Interviewer: An aspartate in one of the target's loops pairs with arginines from this antibody's heavy chain. The target is a cohesin domain-containing protein from Microbacteriaceae: MYGVPVDIDLSFLLDRRLESVSFGQFQLQLRFDERVRLSIESVYRIDKAGSVLVYDETPAGAADVVALLSMNVTNAYRLSKDAIRIEFGDSRALEAVDDSVQYESFQIWNGDAIIVV

The starting antibody Fv is: VH: QVQLQQSGPGLVKPSQTLSLTCGISGDSITNRLNFWNWLRQSPSRGLEWLGRTRGVGPEGNDYAVSMKSRITINPDTSRNQFSLQLNSVTPEDTAVYYCARITLGGRGAAIGAFDVWGRGTLVTVSS VL: QSVLTQPPSASGTPGQRVTISCSGSSSNIGKVPVNWYQQVPGKPPKLLIYYNSLRPSGVSDRFSGSKSGTSASLAISGLQSEDEADYYCEAFDQSLDARVFGGGTKLTVL

In silico complex, binder last:
Amino acid sequence: MYGVPVDIDLSFLLDRRLESVSFGQFQLQLRFDERVRLSIESVYRIDKAGSVLVYDETPAGAADVVALLSMNVTNAYRLSKDAIRIEFGDSRALEAVDDSVQYESFQIWNGDAIIVV
Amino acid sequence: QVQLQQSGPGLVKPSQTLSLTCGISGDSITNRLNFWNWLRQSPSRGLEWLGRTRGVGPEGNDYAVSMKSRITINPDTSRNQFSLQLNSVTPEDTAVYYCARITLGGRGAAIGAFDVWGRGTLVTVSS
Amino acid sequence: QSVLTQPPSASGTPGQRVTISCSGSSSNIGKVPVNWYQQVPGKPPKLLIYYNSLRPSGVSDRFSGSKSGTSASLAISGLQSEDEADYYCEAFDQSLDARVFGGGTKLTVL
Repeated sequence: MYGVPVDIDLSFLLDRRLESVSFGQFQLQLRFDERVRLSIESVYRIDKAGSVLVYDETPAGAADVVALLSMNVTNAYRLSKDAIRIEFGDSRALEAVDDSVQYESFQIWNGDAIIVV
Repeated sequence: QVQLQQSGPGLVKPSQTLSLTCGISGDSITNRLNFWNWLRQSPSRGLEWLGRTRGVGPEGNDYAVSMKSRITINPDTSRNQFSLQLNSVTPEDTAVYYCARITLGGRGAAIGAFDVWGRGTLVTVSS
Repeated sequence: QSVLTQPPSASGTPGQRVTISCSGSSSNIGKVPVNWYQQVPGKPPKLLIYYNSLRPSGVSDRFSGSKSGTSASLAISGLQSEDEADYYCEAFDQSLDARVFGGGTKLTVL
């Protein structure tokens, strides 16, 4: 399986609030609900009203990710085979990037369901 | 600075295979953030994306649906280059062919856009 | 016919501001960043704008990009004779799972 699935459905993220973030050396975890999470092991991007910052080391973007806390998801969708986009209020967004064919780049939990990319 | 050097013949007869090569300097073909693309441009079709490789084998390759049956893009890591082969050409395949890079990330990079282009190679398909 | 629609031509006089439109759909411009390229005859396209509105290093701030809904716009302020070129918009299309280009706009500087 390669890339973000064409039929991925991220609508379960709509209107959820970002409740917590966790940073490990190799993993960023965003929790929207006790059962709804996004885990990123690779590149992510933060869009701040059109100014895009790219982070290829998980802790490097911590300030920008923390700034999303308490914001609600206003849209979430497949950008391309290579990325998903999650939009928040205040014209901010986070993009998780699939930058490997050999390793998982990010995973999304919706209760017991998991999408692995 | 990344540069792309194209080479290959400019004249191909109908039903034959078009073959072009793109050499990369200033970057590695195996850079995991980059895709190495082939495109073409003709008066009738304009600019057209043909396919890409990640440089690490066939699983990293993607081709335009219209081209899948005829196209192969081959990375060559030892020479830091990638090739285009287009089988069974017709005069409709006459175009200027370009190789180009897209990057998904990196500090200061023009993400998600064709930021580096080869100079182009006019390929004419004619009897 | 191009998936992204651009006017085939545009013109202006030196010093003017010119805009070039790019019309797409919800499967491309409506969700995906738009890129813009300048092409001088005989040369490959050159990236002008990426990610809707960002300029790569070395591109004049006279070039600006924006998008609204499913449409994008390239603006060139302080028009100069060297801006005479073809201009293309580009985006990933989610339905085609491919990158698509507009048909191009030939800009003439009068």

How should we read the site?

Designer: That aspartate is target D82, part of a surface rich in charges and small hydrophobic residues. HC and LC mark the antibody's heavy and light chains, each numbered sequentially rather than by an antibody scheme. All structures and binding effects here are computed, and none is measured. Each step is compared with the parent, the best design so far.

Interviewer: We begin with HC R107E, LC K31R and LC F92Y. HC R107 has no steady contact, LC K31 rests on target Y77 with a backbone hydrogen bond, and LC F92 lies against target S80. Gain or loss?

Designer: A predicted gain, and this becomes the parent. LC Y92 adds a hydrogen bond to target R78, LC R31 keeps the lysine's contacts, and HC E107 stays unengaged. The new hydroxyl may help, though no change is isolated.

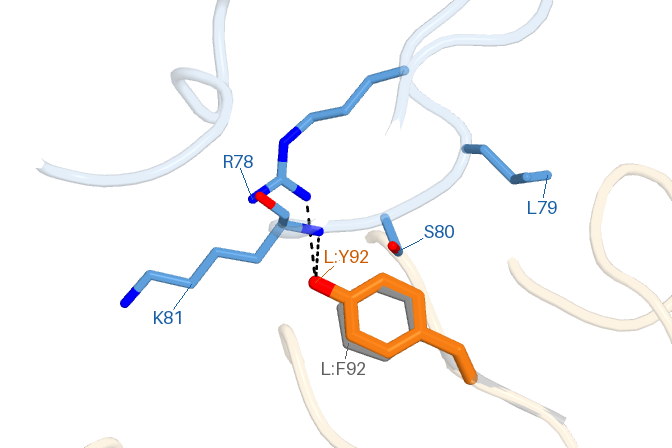
LC F92Y beside target R78, S80 and K81, with the old side chain gray, the new one orange and target residues blue. Only one of the repeated predictions is pictured each time, with dashes for its possible hydrogen bonds; the text follows the consensus of the predictions, so the two can differ.

Interviewer: Take HC R32N, LC V32M and LC Y51I. HC R32 forms a salt bridge with target D99, LC V32 grazes target L79, and LC Y51 touches target V52 while hydrogen bonding to R85 and E95. Better or worse?

Designer: Far worse, by prediction, with no reliable pose. Losing both the charge and the hydroxyl is a plausible cause.

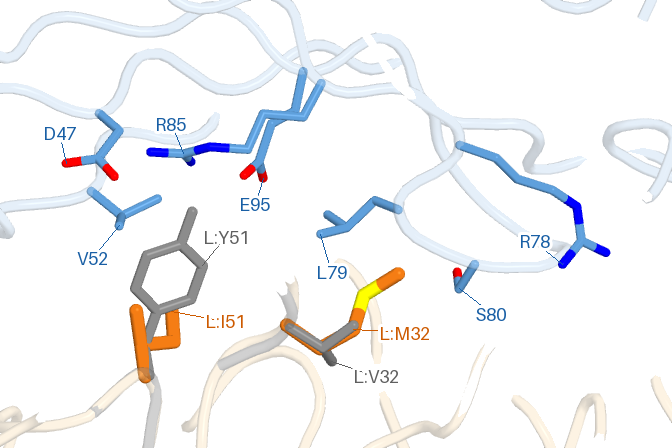
LC Y51I and V32M, laid onto the parent's pose, near target V52, L79, R85 and E95.

Interviewer: Are LC Y51H, S53E and D97G an upgrade? LC Y51 bonds to target R85 and E95, LC S53 skims target G50, and LC D97 pairs with target R78.

Designer: No, a steep predicted downgrade, and the placement is uncertain. Histidine may fall short of tyrosine's partners, and glycine cannot form the salt bridge.

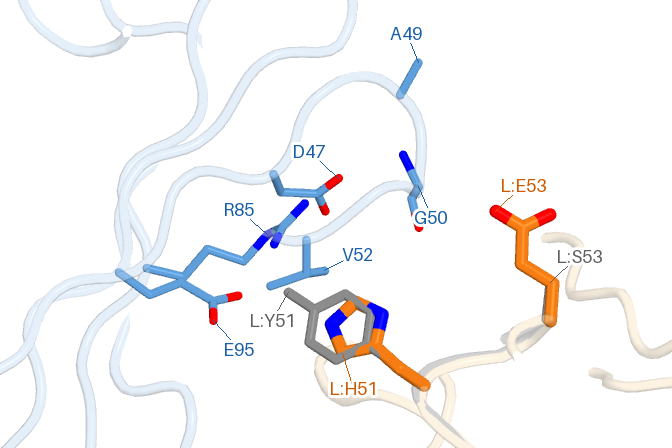
LC Y51H and S53E, overlaid on the parent's pose, near target G50, R85 and E95.

Interviewer: Could HC R32T, HC R54M and LC D97F cost some grip? HC R32 pairs with target D99, HC R54 bonds to the target backbone at D98 and D99, and LC D97 pairs with target R78.

Designer: Yes, the modelled grip loosens sharply, leaving no trustworthy pose. Every replacement removes a charge that suits its surroundings, so any could contribute.

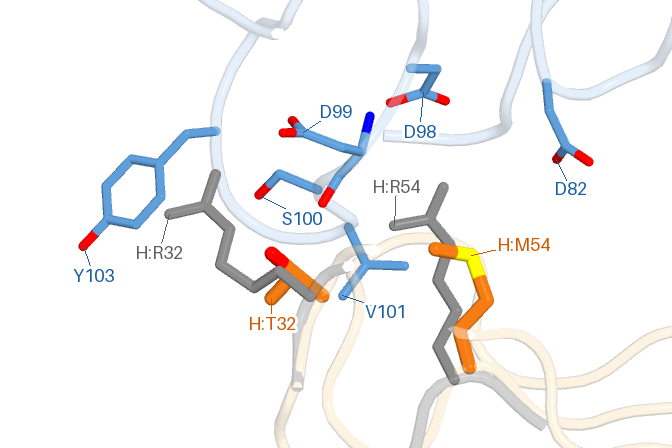
HC R54M and R32T, placed on the parent's pose, near target D82, D98 and D99.

Interviewer: HC L33 brushes target V43 and D99, LC V32 brushes target L79, and LC Y92 contacts target R78 and S80. With HC L33M, LC V32L and LC Y92G, does it bind less well?

Designer: Yes, much less well in the prediction, which settles on no clear pose. Removing the ring from target S80 seems the most drastic change.

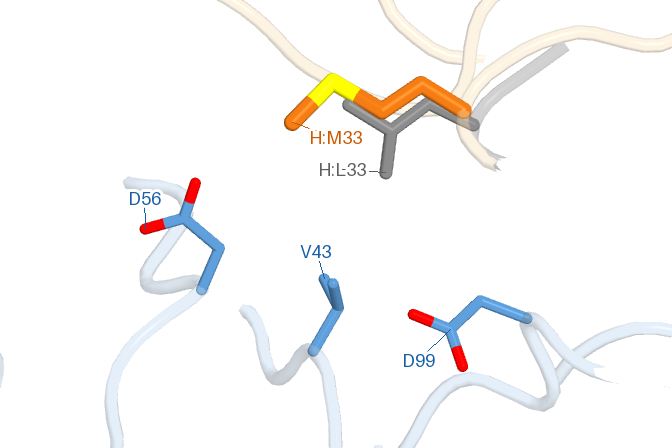
HC L33M, laid onto the parent's pose, near target V43, D56 and D99.

Interviewer: Would you expect HC R32H, LC Y51F and LC Y92L to loosen the hold? The old residues reach target D99, R85 and E95, and R78 and S80, respectively.

Designer: Yes, the predicted hold loosens greatly, and the pose is doubtful. Histidine is mostly uncharged and both hydroxyls disappear, which probably strips away polar pairings.

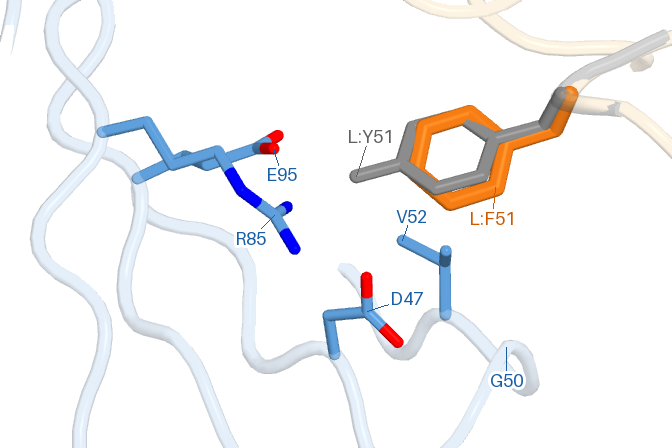
LC Y51F, overlaid on the parent's pose, near target D47, V52, R85 and E95.

Interviewer: Consider HC G105L, LC V32M and LC Y92V. The first two positions lightly touch target V54 and L79, while LC Y92 meets target R78 and S80. Gain or loss, in your view?

Designer: Seemingly a large loss, without a dependable pose. Valine probably cannot stand in for the ring, and the larger side chains may crowd the interface.

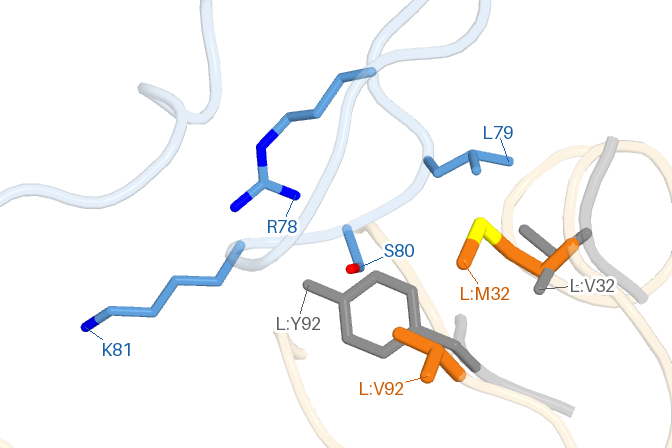
LC Y92V and V32M near target R78, L79 and S80.

Interviewer: HC R32N and LC S53D alter the partner of target D99 and a serine grazing target G50. Better or worse than the parent?

Designer: Far worse, as computed, and the binding position is unclear. The missing salt bridge is one suspect, though added negative charge may also hurt.

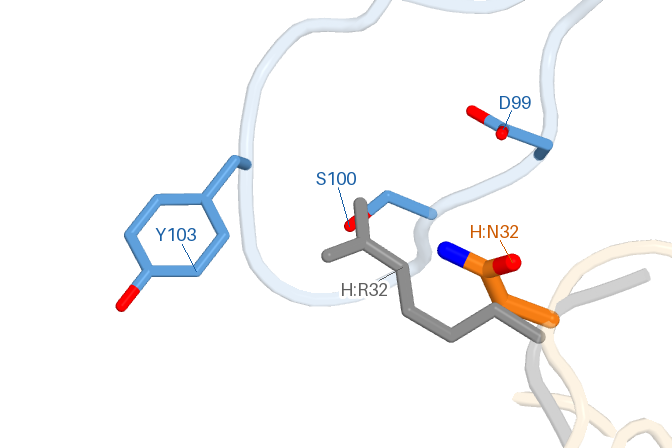
HC R32N near target D99, S100 and Y103.

Interviewer: LC R31 rests on target Y77, and LC P33 just reaches target L79. Are LC R31K and P33N an upgrade?

Designer: No, a major predicted downgrade. LC K31 keeps its contacts, LC N33 has no steady partner, and new contacts appear elsewhere, including LC D97 with target K81. The contacts don't explain the drop; perhaps proline braces the loop.

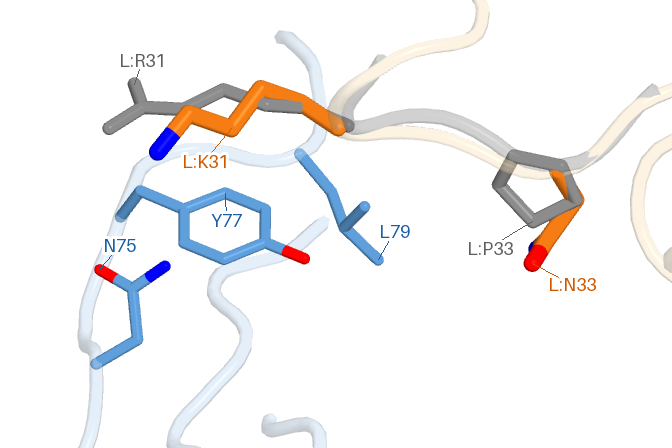
LC R31K and P33N near target N75, Y77 and L79.

Interviewer: Could HC R32S and L104S cost grip? HC R32 pairs with target D99, and HC L104 nestles against target D82 and V97.

Designer: Yes, the computed grip weakens greatly. Both serines make only glancing contacts, though HC R54 picks up target V101. They seem too small to replace the salt bridge and hydrophobic packing.

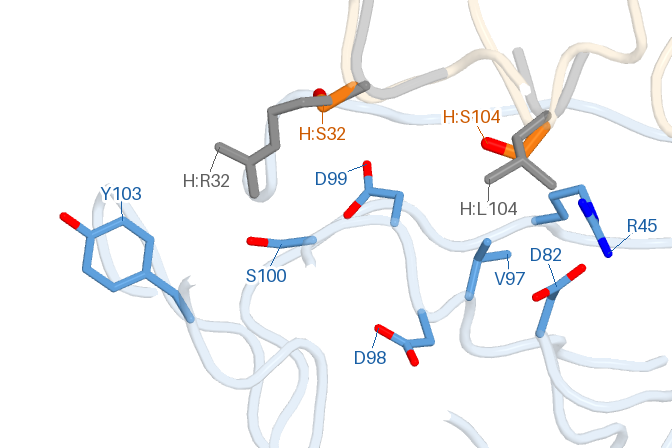
HC L104S and R32S near target R45, D82, V97 and D99.

Interviewer: HC I111 lies on target R45 and V54, and LC Q94 bonds to the target backbone at R78 and L79. Do HC I111F and LC Q94N make it bind less well?

Designer: No, it is predicted to bind better, and both changes enter the parent. HC F111 also covers target V52, while LC N94 bonds to target R78 and the L79 backbone. The ring may fill the valine patch better, but either change could be responsible.

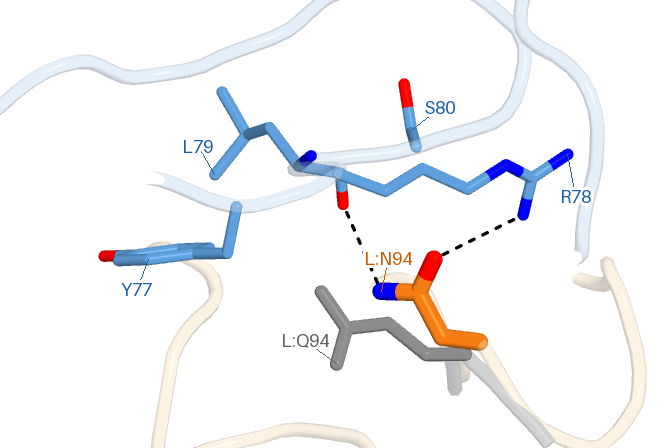
LC Q94N beside target R78, L79 and S80.

Interviewer: Would HC G60A and LC Y51F loosen the hold? HC G60 skims target V101, and LC Y51 now bonds to target D47, R85 and E95.

Designer: Yes, the modelled hold is far looser. HC A60 has no steady contact, and LC F51 still touches target V52 and E95 but loses the hydrogen bonds. That points to the hydroxyl, although the alanine could also disturb its loop.

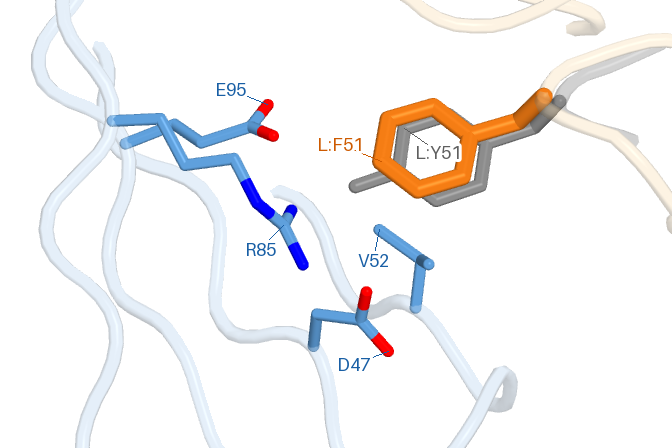
LC Y51F near target D47, V52, R85 and E95.

Interviewer: What about LC V32T, A98G and R99W? LC V32 now sits against target L79, and the others lack steady contacts. Gain or loss?

Designer: Seemingly neither; the prediction is a wash, so the parent stays. LC T32 only grazes target L79, LC W99 brushes target D82, LC G98 stays unengaged, and LC Y51 loses its bond to target D47. Threonine's resemblance to valine may make it tolerable.

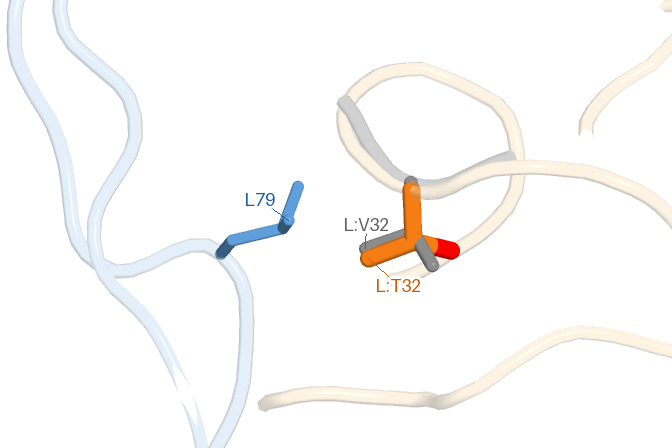
LC V32T beside target L79.

Interviewer: HC F35 lies against target D82, and HC G112 has no steady contact. Would HC F35I with G112D bind better or worse?

Designer: Better, by prediction, and both are kept. HC D112 forms a salt bridge with target R45, while HC I35 recedes from target D82. HC R54 leaves target D99 and pairs with D82, and both it and HC R52 reach target Y2. Charge pairing may explain the gain, though neither change appears alone.

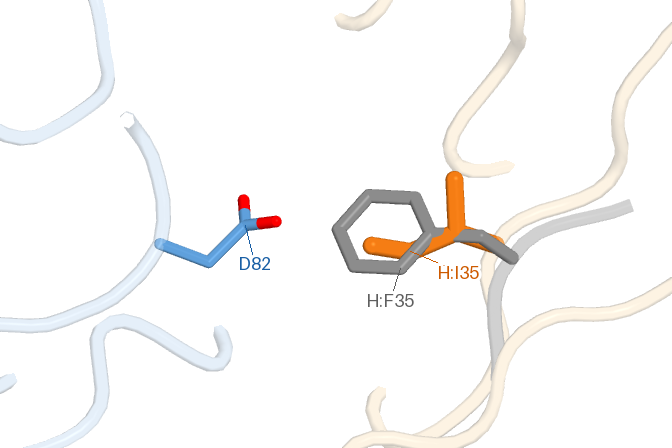
HC F35I beside target D82.

Interviewer: Which design comes out best?

Designer: That last one, with a confidently modelled interface and far better predicted binding than the start. It carries HC F35I, R107E, I111F and G112D, plus LC K31R, F92Y and Q94N: VH: QVQLQQSGPGLVKPSQTLSLTCGISGDSITNRLNIWNWLRQSPSRGLEWLGRTRGVGPEGNDYAVSMKSRITINPDTSRNQFSLQLNSVTPEDTAVYYCARITLGGEGAAFDAFDVWGRGTLVTVSS VL: QSVLTQPPSASGTPGQRVTISCSGSSSNIGRVPVNWYQQVPGKPPKLLIYYNSLRPSGVSDRFSGSKSGTSASLAISGLQSEDEADYYCEAYDNSLDARVFGGGTKLTVL

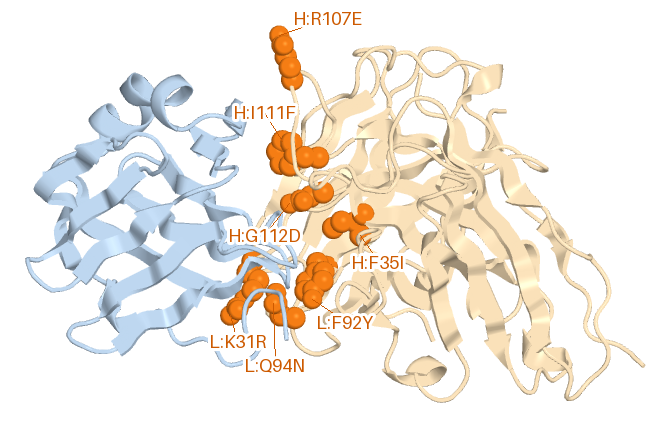
The final complex, target pale blue and binder pale orange, with side chains that differ from the start as orange spheres.

Interviewer: So what does this target want?

Designer: The predictions favor matched charges: arginines at HC 32, 52 and 54 facing target D99 and D82, and aspartates at HC 62, HC 112 and LC 97 facing target K81, R45 and R78. They favor hydrophobic bulk at HC 104 and 111 over the target's valines, tyrosines at LC 51 and 92, and a small amide at LC 94.

Avoid replacing HC R32 or LC Y51, removing the ring at LC 92, or enlarging LC V32. Every such variant is predicted to be far worse, although each carries other changes too.